Researcher: The target is an acyl carrier protein from Actinomycetes, or possibly one domain of it: MSPSPVVRTDAAGIADWLHGRIAAFADLAPDSFTDEARFTDLGFTSVYALVLCGEIEDTFGIEVEPNMIWDYPTVRELAAALAELP

The starting binder is a nanobody, numbered sequentially along its chain: EVQLQASGGGFVQPGGSLRLSCAASGYTFGIRLIGWFRQAPGKEREFVSAIRTRGRTRTYYADSVKGRFTISRDNSKNTVYLQMNSLRAEDTATYYCAPITAETARESGLDLDYWGQGTQVTVSS

Predicted complex (target, then binder):
């Protein structure tokens, strides 16, 4: 009932946020892909990887190298990795 | 209100150098990435280089310009620079600077008002 702050910082909250951002980027319905879809299959470019890193920093205060996007190339994997950062 | 002004273009011989400037006023909030893009007549706009404007300095380059172009920033002047060395005829284009956003990453939907006038670089044999 009561909405939480905009974004949670556990893996599930990060995954929900990532899913929404990627759906918006790719102009996809949120339920048209799963968190196991690979970013390259969703149309990610190197430019968007740069944008996503900045959005992650703005939202979570976590510094992210662009290569992390490719090292953890699904929403599920990236969210888990981000949740483990200090 | 944020305004980005690209300048420093010109006419140069192959092998020559130019430095482009992207001066900003009032834009220090909310913009984490500024990038350079270029468009030759009859071609699609393409990514050239980008730099983080806040936090840790990170630079990015398209493969076609790596080793020849260097992007930098001067926070005291709110200005991003693109040093272009070893210029080639294929570098001839109008160069634009812009914040890099999700809209910029999707690119094909952005109109000319977003990009502004740009600055012309002509490399002629």
């Amino acid at each position: 009932m009561s909405p939480s702050p905009v974004v949670r910082t556990d893996a599930a909250g990060i995954a929900d946020w990532l899913h929404g951002r990627i759906a918006a980027f790719a102009d996809l319905a949120p339920d048209s892909f799963t968190d196991e879809a690979r970013f390259t299959d969703l149309g990610f470019t190197s430019v968007y990887a740069l944008v996503l890193c900045g959005e992650i920093e703005d939202t979570f205060g976590i510094e992210v190298e662009p290569n992390m996007i490719w090292d953890y190339p699904t929403v599920r994997e990236l969210a888990a990795a981000l949740a483990e950062l200090p | 209100e944020v305004q980005l002004q690209a300048s420093g273009g010109g006419f140069v011989q192959p092998g020559g150098s130019l430095r482009l400037s992207c001066a900003a006023s009032g834009y220090t909030f909310g913009i984490r990435l500024i990038g350079w893009f270029r468009q030759a007549p009859g071609k699609e706009r393409e990514f050239v280089s980008a730099i983080r404007t806040r936090g840790r300095t990170r630079t990015y380059y398209a493969d076609s310009v790596k080793g020849r172009f260097t992007i930098s920033r001067d926070n005291s002047k709110n200005t991003v620079y693109l040093q272009m060395n070893s210029l080639r005829a294929e570098d001839t284009a109008t160069y634009y600077c812009a914040p890099i956003t999700a809209e910029t990453a999707r690119e094909s939907g952005l109109d000319l008002d977003y990009w502004g006038q740009g600055t012309q670089v002509t490399v002629s044999s």

Where is the site?

Modeller: It spans helical residues Ala24, Phe25, Val47, Tyr48, Leu50, Val51, Gly54, Glu55, Glu57, Asp58 and Pro66, plus Glu63, Val64 and Glu65 in a loop. All structures and binding effects here are computed, not measured. Each step mutates the incumbent, the best binder so far; contact partners are target residues.

Researcher: The starting design has no reliable pose to read contacts from. What about Thr57 to Val in CDR2, with Ile100 to Leu and Leu112 to Asp in CDR3?

Modeller: The modelled interface improves, and all three are kept. Leu100 settles against Val47, Leu50 and Val51, a hydrophobic patch that plausibly suits it. Val57 and Asp112 make no lasting contact, but the credit cannot be divided.

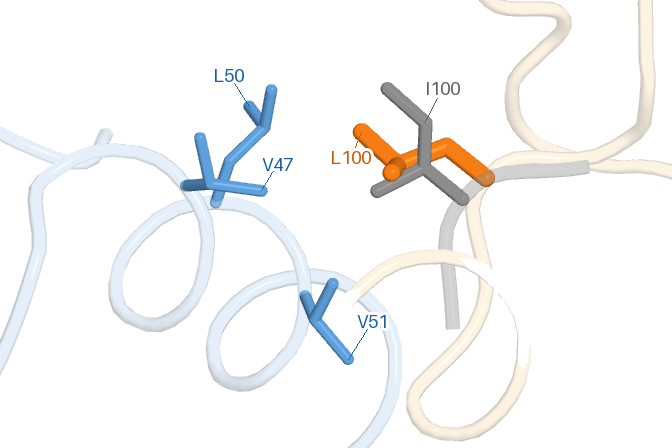
Ile100 to Leu near Val47, Leu50 and Val51, with the old side chain gray, the new orange and target residues blue. Here and below, any dashes link polar atoms that lie close in one sampled model; the discussion ignores those that don't recur across predictions.

Researcher: In CDR1, Arg32 lies against Asp58 and forms a salt bridge with it. Arg32 to Ser?

Modeller: The modelled interface holds level, so Arg stays. Serine hydrogen-bonds to Asp58, which may compensate for the lost charge pair.

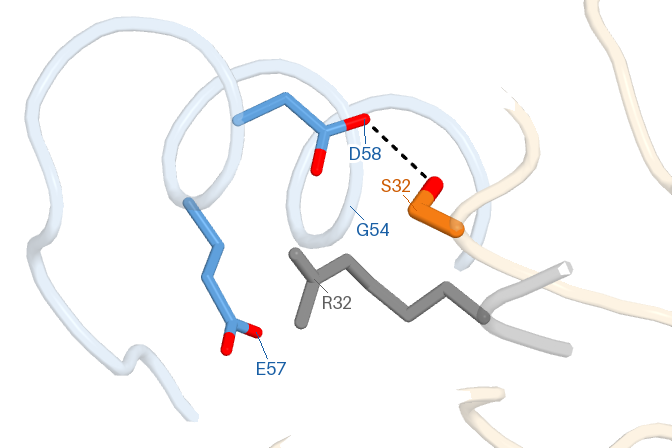
Arg32 to Ser near Gly54, Glu57 and Asp58.

Researcher: Now Arg32 to Met, with Arg106 to Asn in CDR3. Besides Arg32's link to Asp58, Arg106 rests on Phe25 and hydrogen-bonds to its backbone.

Modeller: This design is less likely to bind, by the model, and has no dependable pose. Methionine cannot pair with a carboxylate, and asparagine has less reach; either could be responsible.

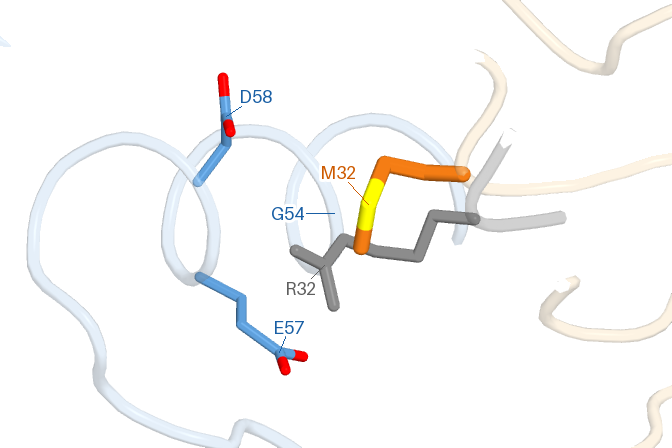
Arg32 to Met near Gly54, Glu57 and Asp58.

Researcher: Phe29 in CDR1 has no stable contact. What does Phe29 to Val do?

Modeller: It leaves the modelled interface much as it was and is not kept. Valine finds no partner either.

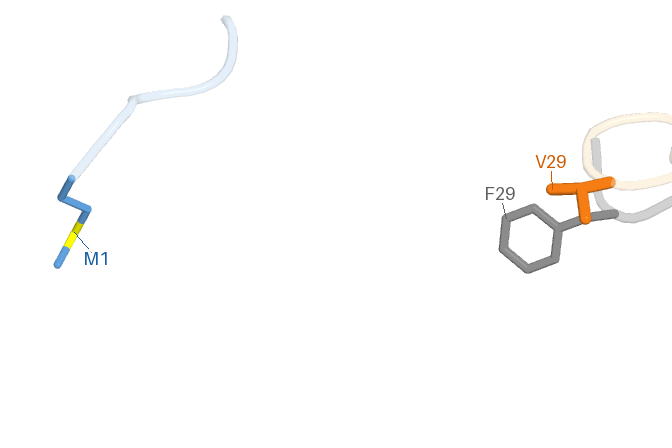
Phe29 to Val near the target's Met1.

Researcher: And Leu100 to Phe with Ala102 to Met? Leu100 sits on Val47, Leu50 and Val51, while Ala102 grazes Arg21, Phe25 and Val51.

Modeller: The modelled interface deteriorates, and the pose becomes uncertain. Both side chains grow, so crowding is plausible at either position.

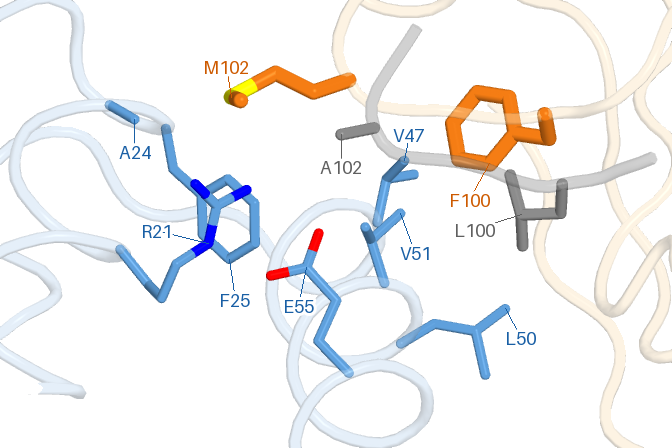
Leu100 to Phe and Ala102 to Met near Arg21, Phe25, Val47, Leu50 and Val51.

Researcher: Back at the uncontacted position, what about Phe29 to Ile?

Modeller: The prediction is essentially unchanged, and Phe stays. Like valine, isoleucine makes no lasting contact, suggesting this position lies outside the interface.

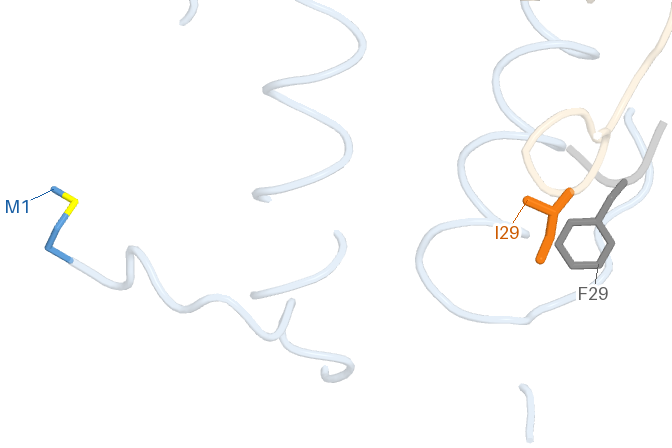
Phe29 to Ile near the target's Met1.

Researcher: How about Leu100 to Trp alone, where leucine meets Val47, Leu50 and Val51?

Modeller: By the model, binding becomes less likely, and no clear pose remains. The patch probably cannot accommodate a large aromatic ring, which would also fit the phenylalanine result.

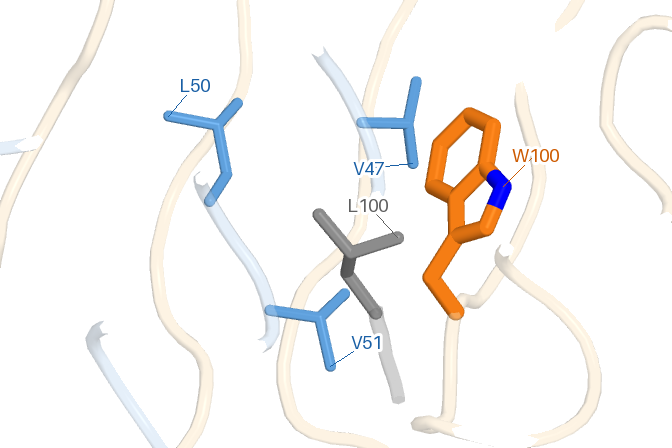
Leu100 to Trp near Val47, Leu50 and Val51.

Researcher: Leu33 in CDR1 leans on Leu50. Leu33 to Arg?

Modeller: The modelled interface improves, giving a new incumbent. Arg33 lies over Gly54 and forms a salt bridge with Glu57. Glycine's lack of a side chain likely leaves room to reach the acid. The binder's Phe47 also picks up Leu50, and its Ala105 meets Val47.

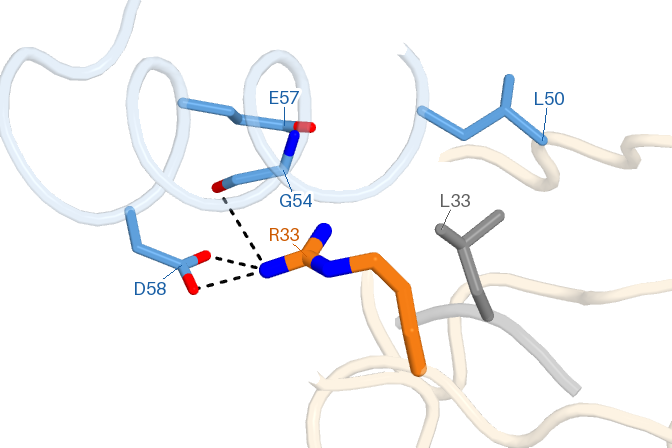
Leu33 to Arg near Leu50, Gly54, Glu57 and Asp58.

Researcher: Take Arg33 to Lys with Arg52 to Gly in CDR2. Arg33 has Gly54 and Glu57, and Arg52 pairs with Glu57 and Glu63.

Modeller: Together they make binding less likely, by the model. Lys33 only brushes Leu50 and Gly54, and Gly52 holds nothing. Losing the salt bridges at both positions is the likely cause, in unknown shares.

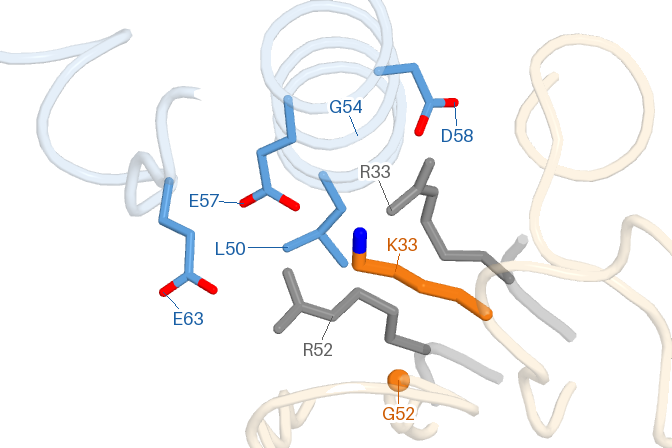
Arg33 to Lys and Arg52 to Gly near Gly54, Glu57 and Glu63.

Researcher: What of Arg52 to Lys, Arg56 to His and Thr101 to Ser? Arg52 bridges Glu57 and Glu63, Arg56 skims Glu63, and Thr101 skims Val51.

Modeller: The modelled interface is about as good as before, so the incumbent stands. Lys52 pairs with Glu63 and Glu65, while His56 and Ser101 keep the faint contacts. The salt bridge to Glu65 passes from the binder's Arg58 to its Arg33. These neighbouring acids seem to let positive residues trade partners.

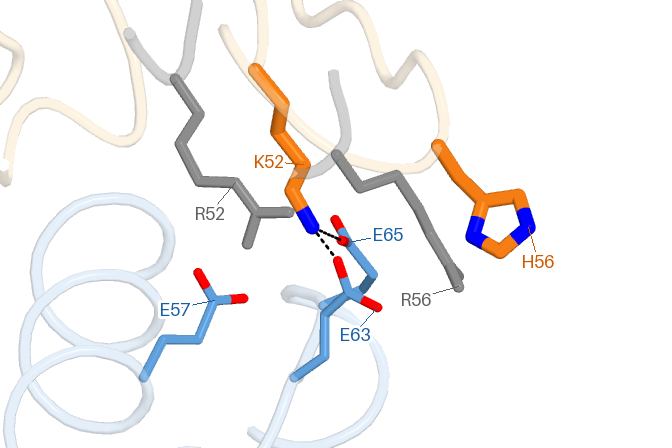
Arg52 to Lys and Arg56 to His near Glu57, Glu63 and Glu65.

Researcher: Ser108 in CDR3 has no steady partner. Ser108 to Leu?

Modeller: The result is more likely to bind, by the model, and becomes the incumbent. Leu108 covers Val47, probably burying hydrophobic surface that serine could not. Other contacts shift: the binder's Ala105 moves from Val47 to Phe25, its Leu100 leaves Val51, and its Arg33 gains Glu65.

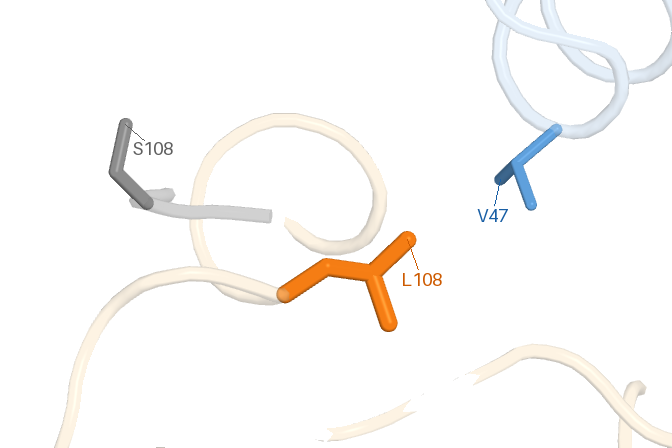
Ser108 to Leu near Val47, with the old binder laid onto the new pose.

Researcher: Arg33 now touches Leu50 and pairs with Glu57 and Glu65. What about Arg33 to Lys by itself?

Modeller: The modelled interface deteriorates. Lys33 hydrogen-bonds to the Leu50 backbone but makes neither salt bridge. Charge alone appears insufficient here; arginine's broad guanidinium group can probably span partners that a single amine cannot.

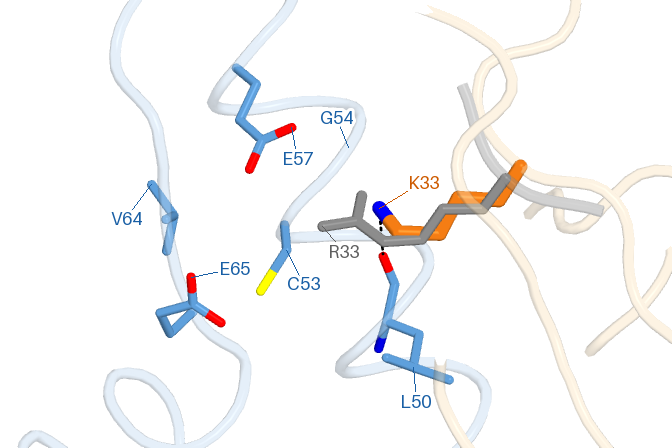
Arg33 to Lys near Leu50, Gly54, Glu57 and Glu65.

Researcher: And Arg32 to Lys? That arginine rests on Glu57 and pairs with Asp58.

Modeller: Here the modelled interface improves, and Lys32 is carried forward. It retains the Asp58 salt bridge. The binder's Arg33 gives up Glu65 but gains Asp58, plus packing and a backbone hydrogen bond at Gly54. The slimmer lysine may let its neighbour settle, though serine brought no such gain earlier.

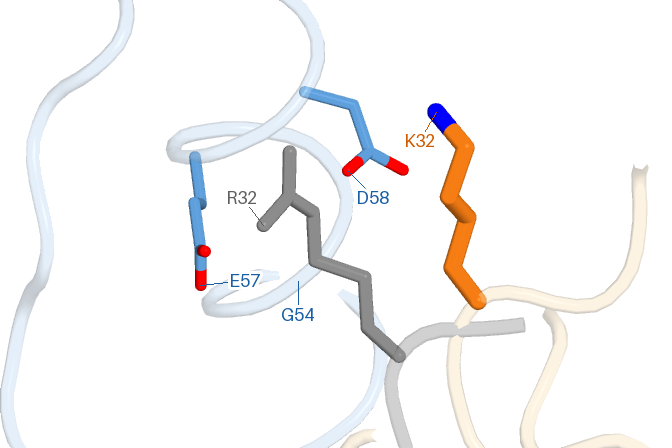
Arg32 to Lys near Gly54, Glu57 and Asp58.

Researcher: Neither Ile31 in CDR1 nor Glu107 in CDR3 holds the target. Ile31 to Leu with Glu107 to Arg?

Modeller: Binding is more likely, by the model, so both join the incumbent. Neither new residue makes a stable contact, so contacts don't explain the gain. Added positive charge might suit this acidic site, but that is conjecture.

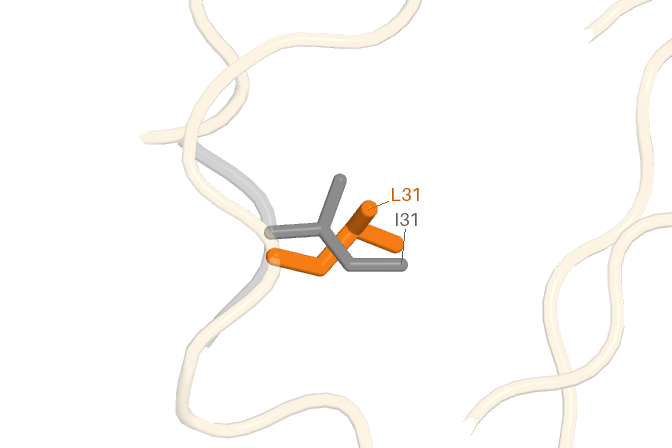
Ile31 to Leu, with no target residue close enough to draw.

Researcher: Arg33 lies on Gly54, hydrogen-bonds to its backbone and pairs with Glu57 and Asp58. Arg33 to Leu?

Modeller: The modelled interface deteriorates sharply. Leu33 only rests on Leu50, and the binder's Arg52 loses its Glu63 salt bridge. Nonpolar packing apparently cannot replace arginine's polar network.

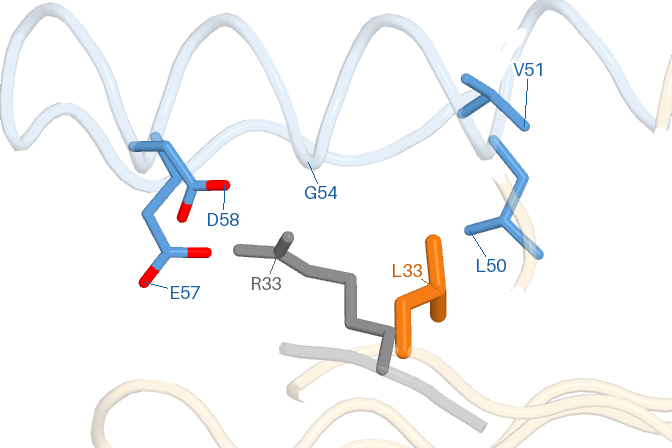
Arg33 to Leu near Leu50, Gly54, Glu57 and Asp58.

Researcher: Suppose Arg33 to Leu comes with Ala105 to Gly and Leu108 to Ser. Arg33 has those same partners, Ala105 sits against Phe25 and Tyr48, and Leu108 against Val47.

Modeller: That design is far less likely to bind, by the model. Leu33 meets Leu50 and Val51, Gly105 just grazes Phe25, Thr45 and Val47, and Ser108 loses contact. Leu33 alone already causes a large drop, so the cost of the other two is unclear.

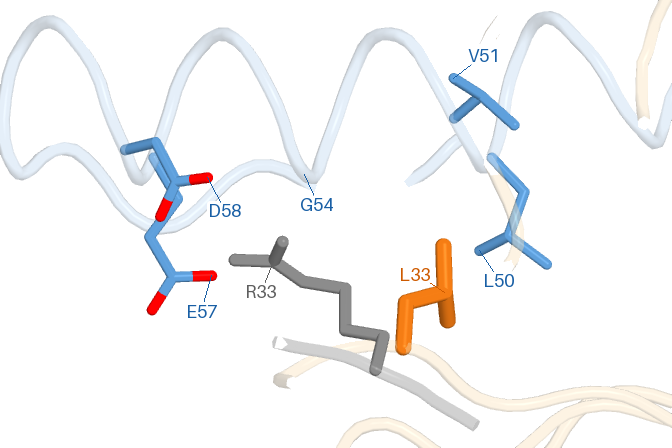
Arg33 to Leu near Leu50, Val51, Gly54, Glu57 and Asp58.

Researcher: The binder's Arg58, in CDR2, pairs with Glu57 and Glu65, lies against Glu63 and hydrogen-bonds to the Val64 backbone. Arg58 to Ile?

Modeller: There is a large deterioration in the modelled interface. Ile58 keeps only the packing against Glu63. It can form neither the salt bridges nor the hydrogen bond, which probably anchor the binder to this loop.

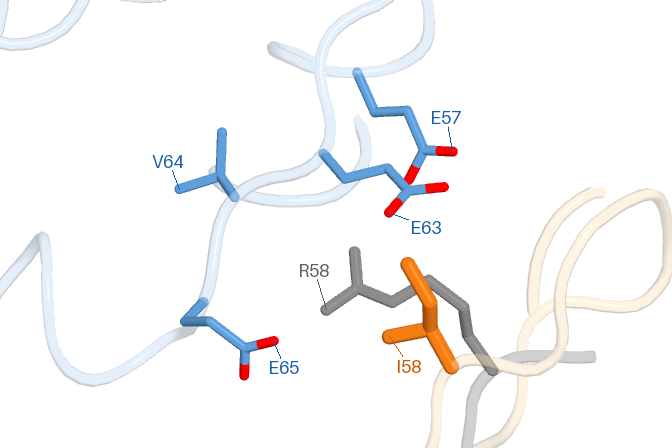
Arg58 to Ile near Glu57, Glu63, Val64 and Glu65.

Researcher: Leu108 covers Val47. What does Leu108 to Thr do?

Modeller: It makes binding less likely, by the model. Thr108 hardly reaches Val47, and the binder's Tyr60 loses Pro66. Like serine, threonine is probably too short and polar for this spot.

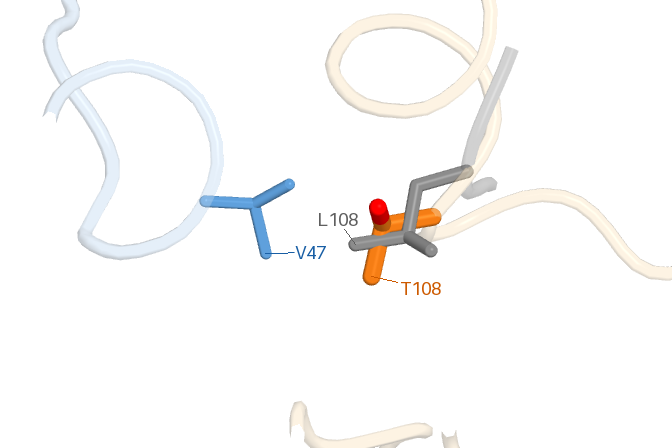
Leu108 to Thr near Val47.

Researcher: Which design is best overall?

Modeller: The incumbent carrying Leu31, Lys32, Arg33, Val57, Leu100, Arg107, Leu108 and Asp112: EVQLQASGGGFVQPGGSLRLSCAASGYTFGLKRIGWFRQAPGKEREFVSAIRTRGRVRTYYADSVKGRFTISRDNSKNTVYLQMNSLRAEDTATYYCAPLTAETARRLGLDDDYWGQGTQVTVSS

By the model, it is far more likely to bind than the start, and its predicted interface is confident.

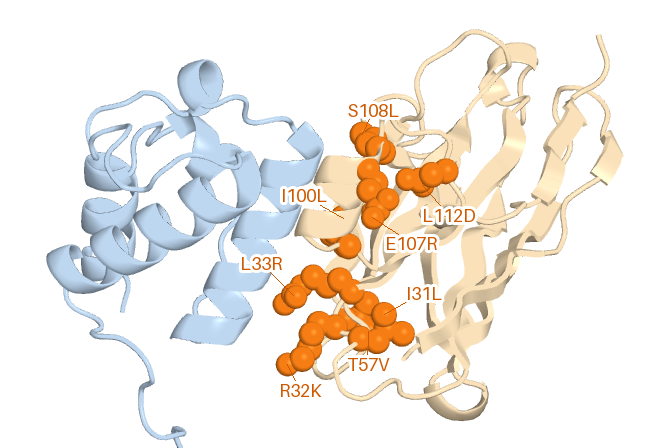
The final complex, target pale blue and binder pale orange, with side chains that differ from the start as orange spheres.

Researcher: So what does this target want from a binder?

Modeller: The predictions favor positive side chains facing its acids and moderately sized hydrophobic ones on the adjoining patch. The binder's Arg33 reaches across Gly54 to Glu57 and Asp58, and its Arg58 ties Glu57 to the loop at Val64 and Glu65; both have support from single mutations. Arg52 and Arg56 add salt bridges to Glu63, though Lys52 with His56 is tolerated in combination. At position 32, lysine is preferred.

On the hydrophobic side, the binder's Leu100 meets Val51 and its Leu108 meets Val47. Its Ala105 and Arg106 rest on Phe25, and framework residues Phe47 and Tyr60 on Leu50, although none of these four is tested alone.

The predictions argue against lysine or leucine at binder position 33, isoleucine at 58, large aromatics at 100 and small polar residues at 108.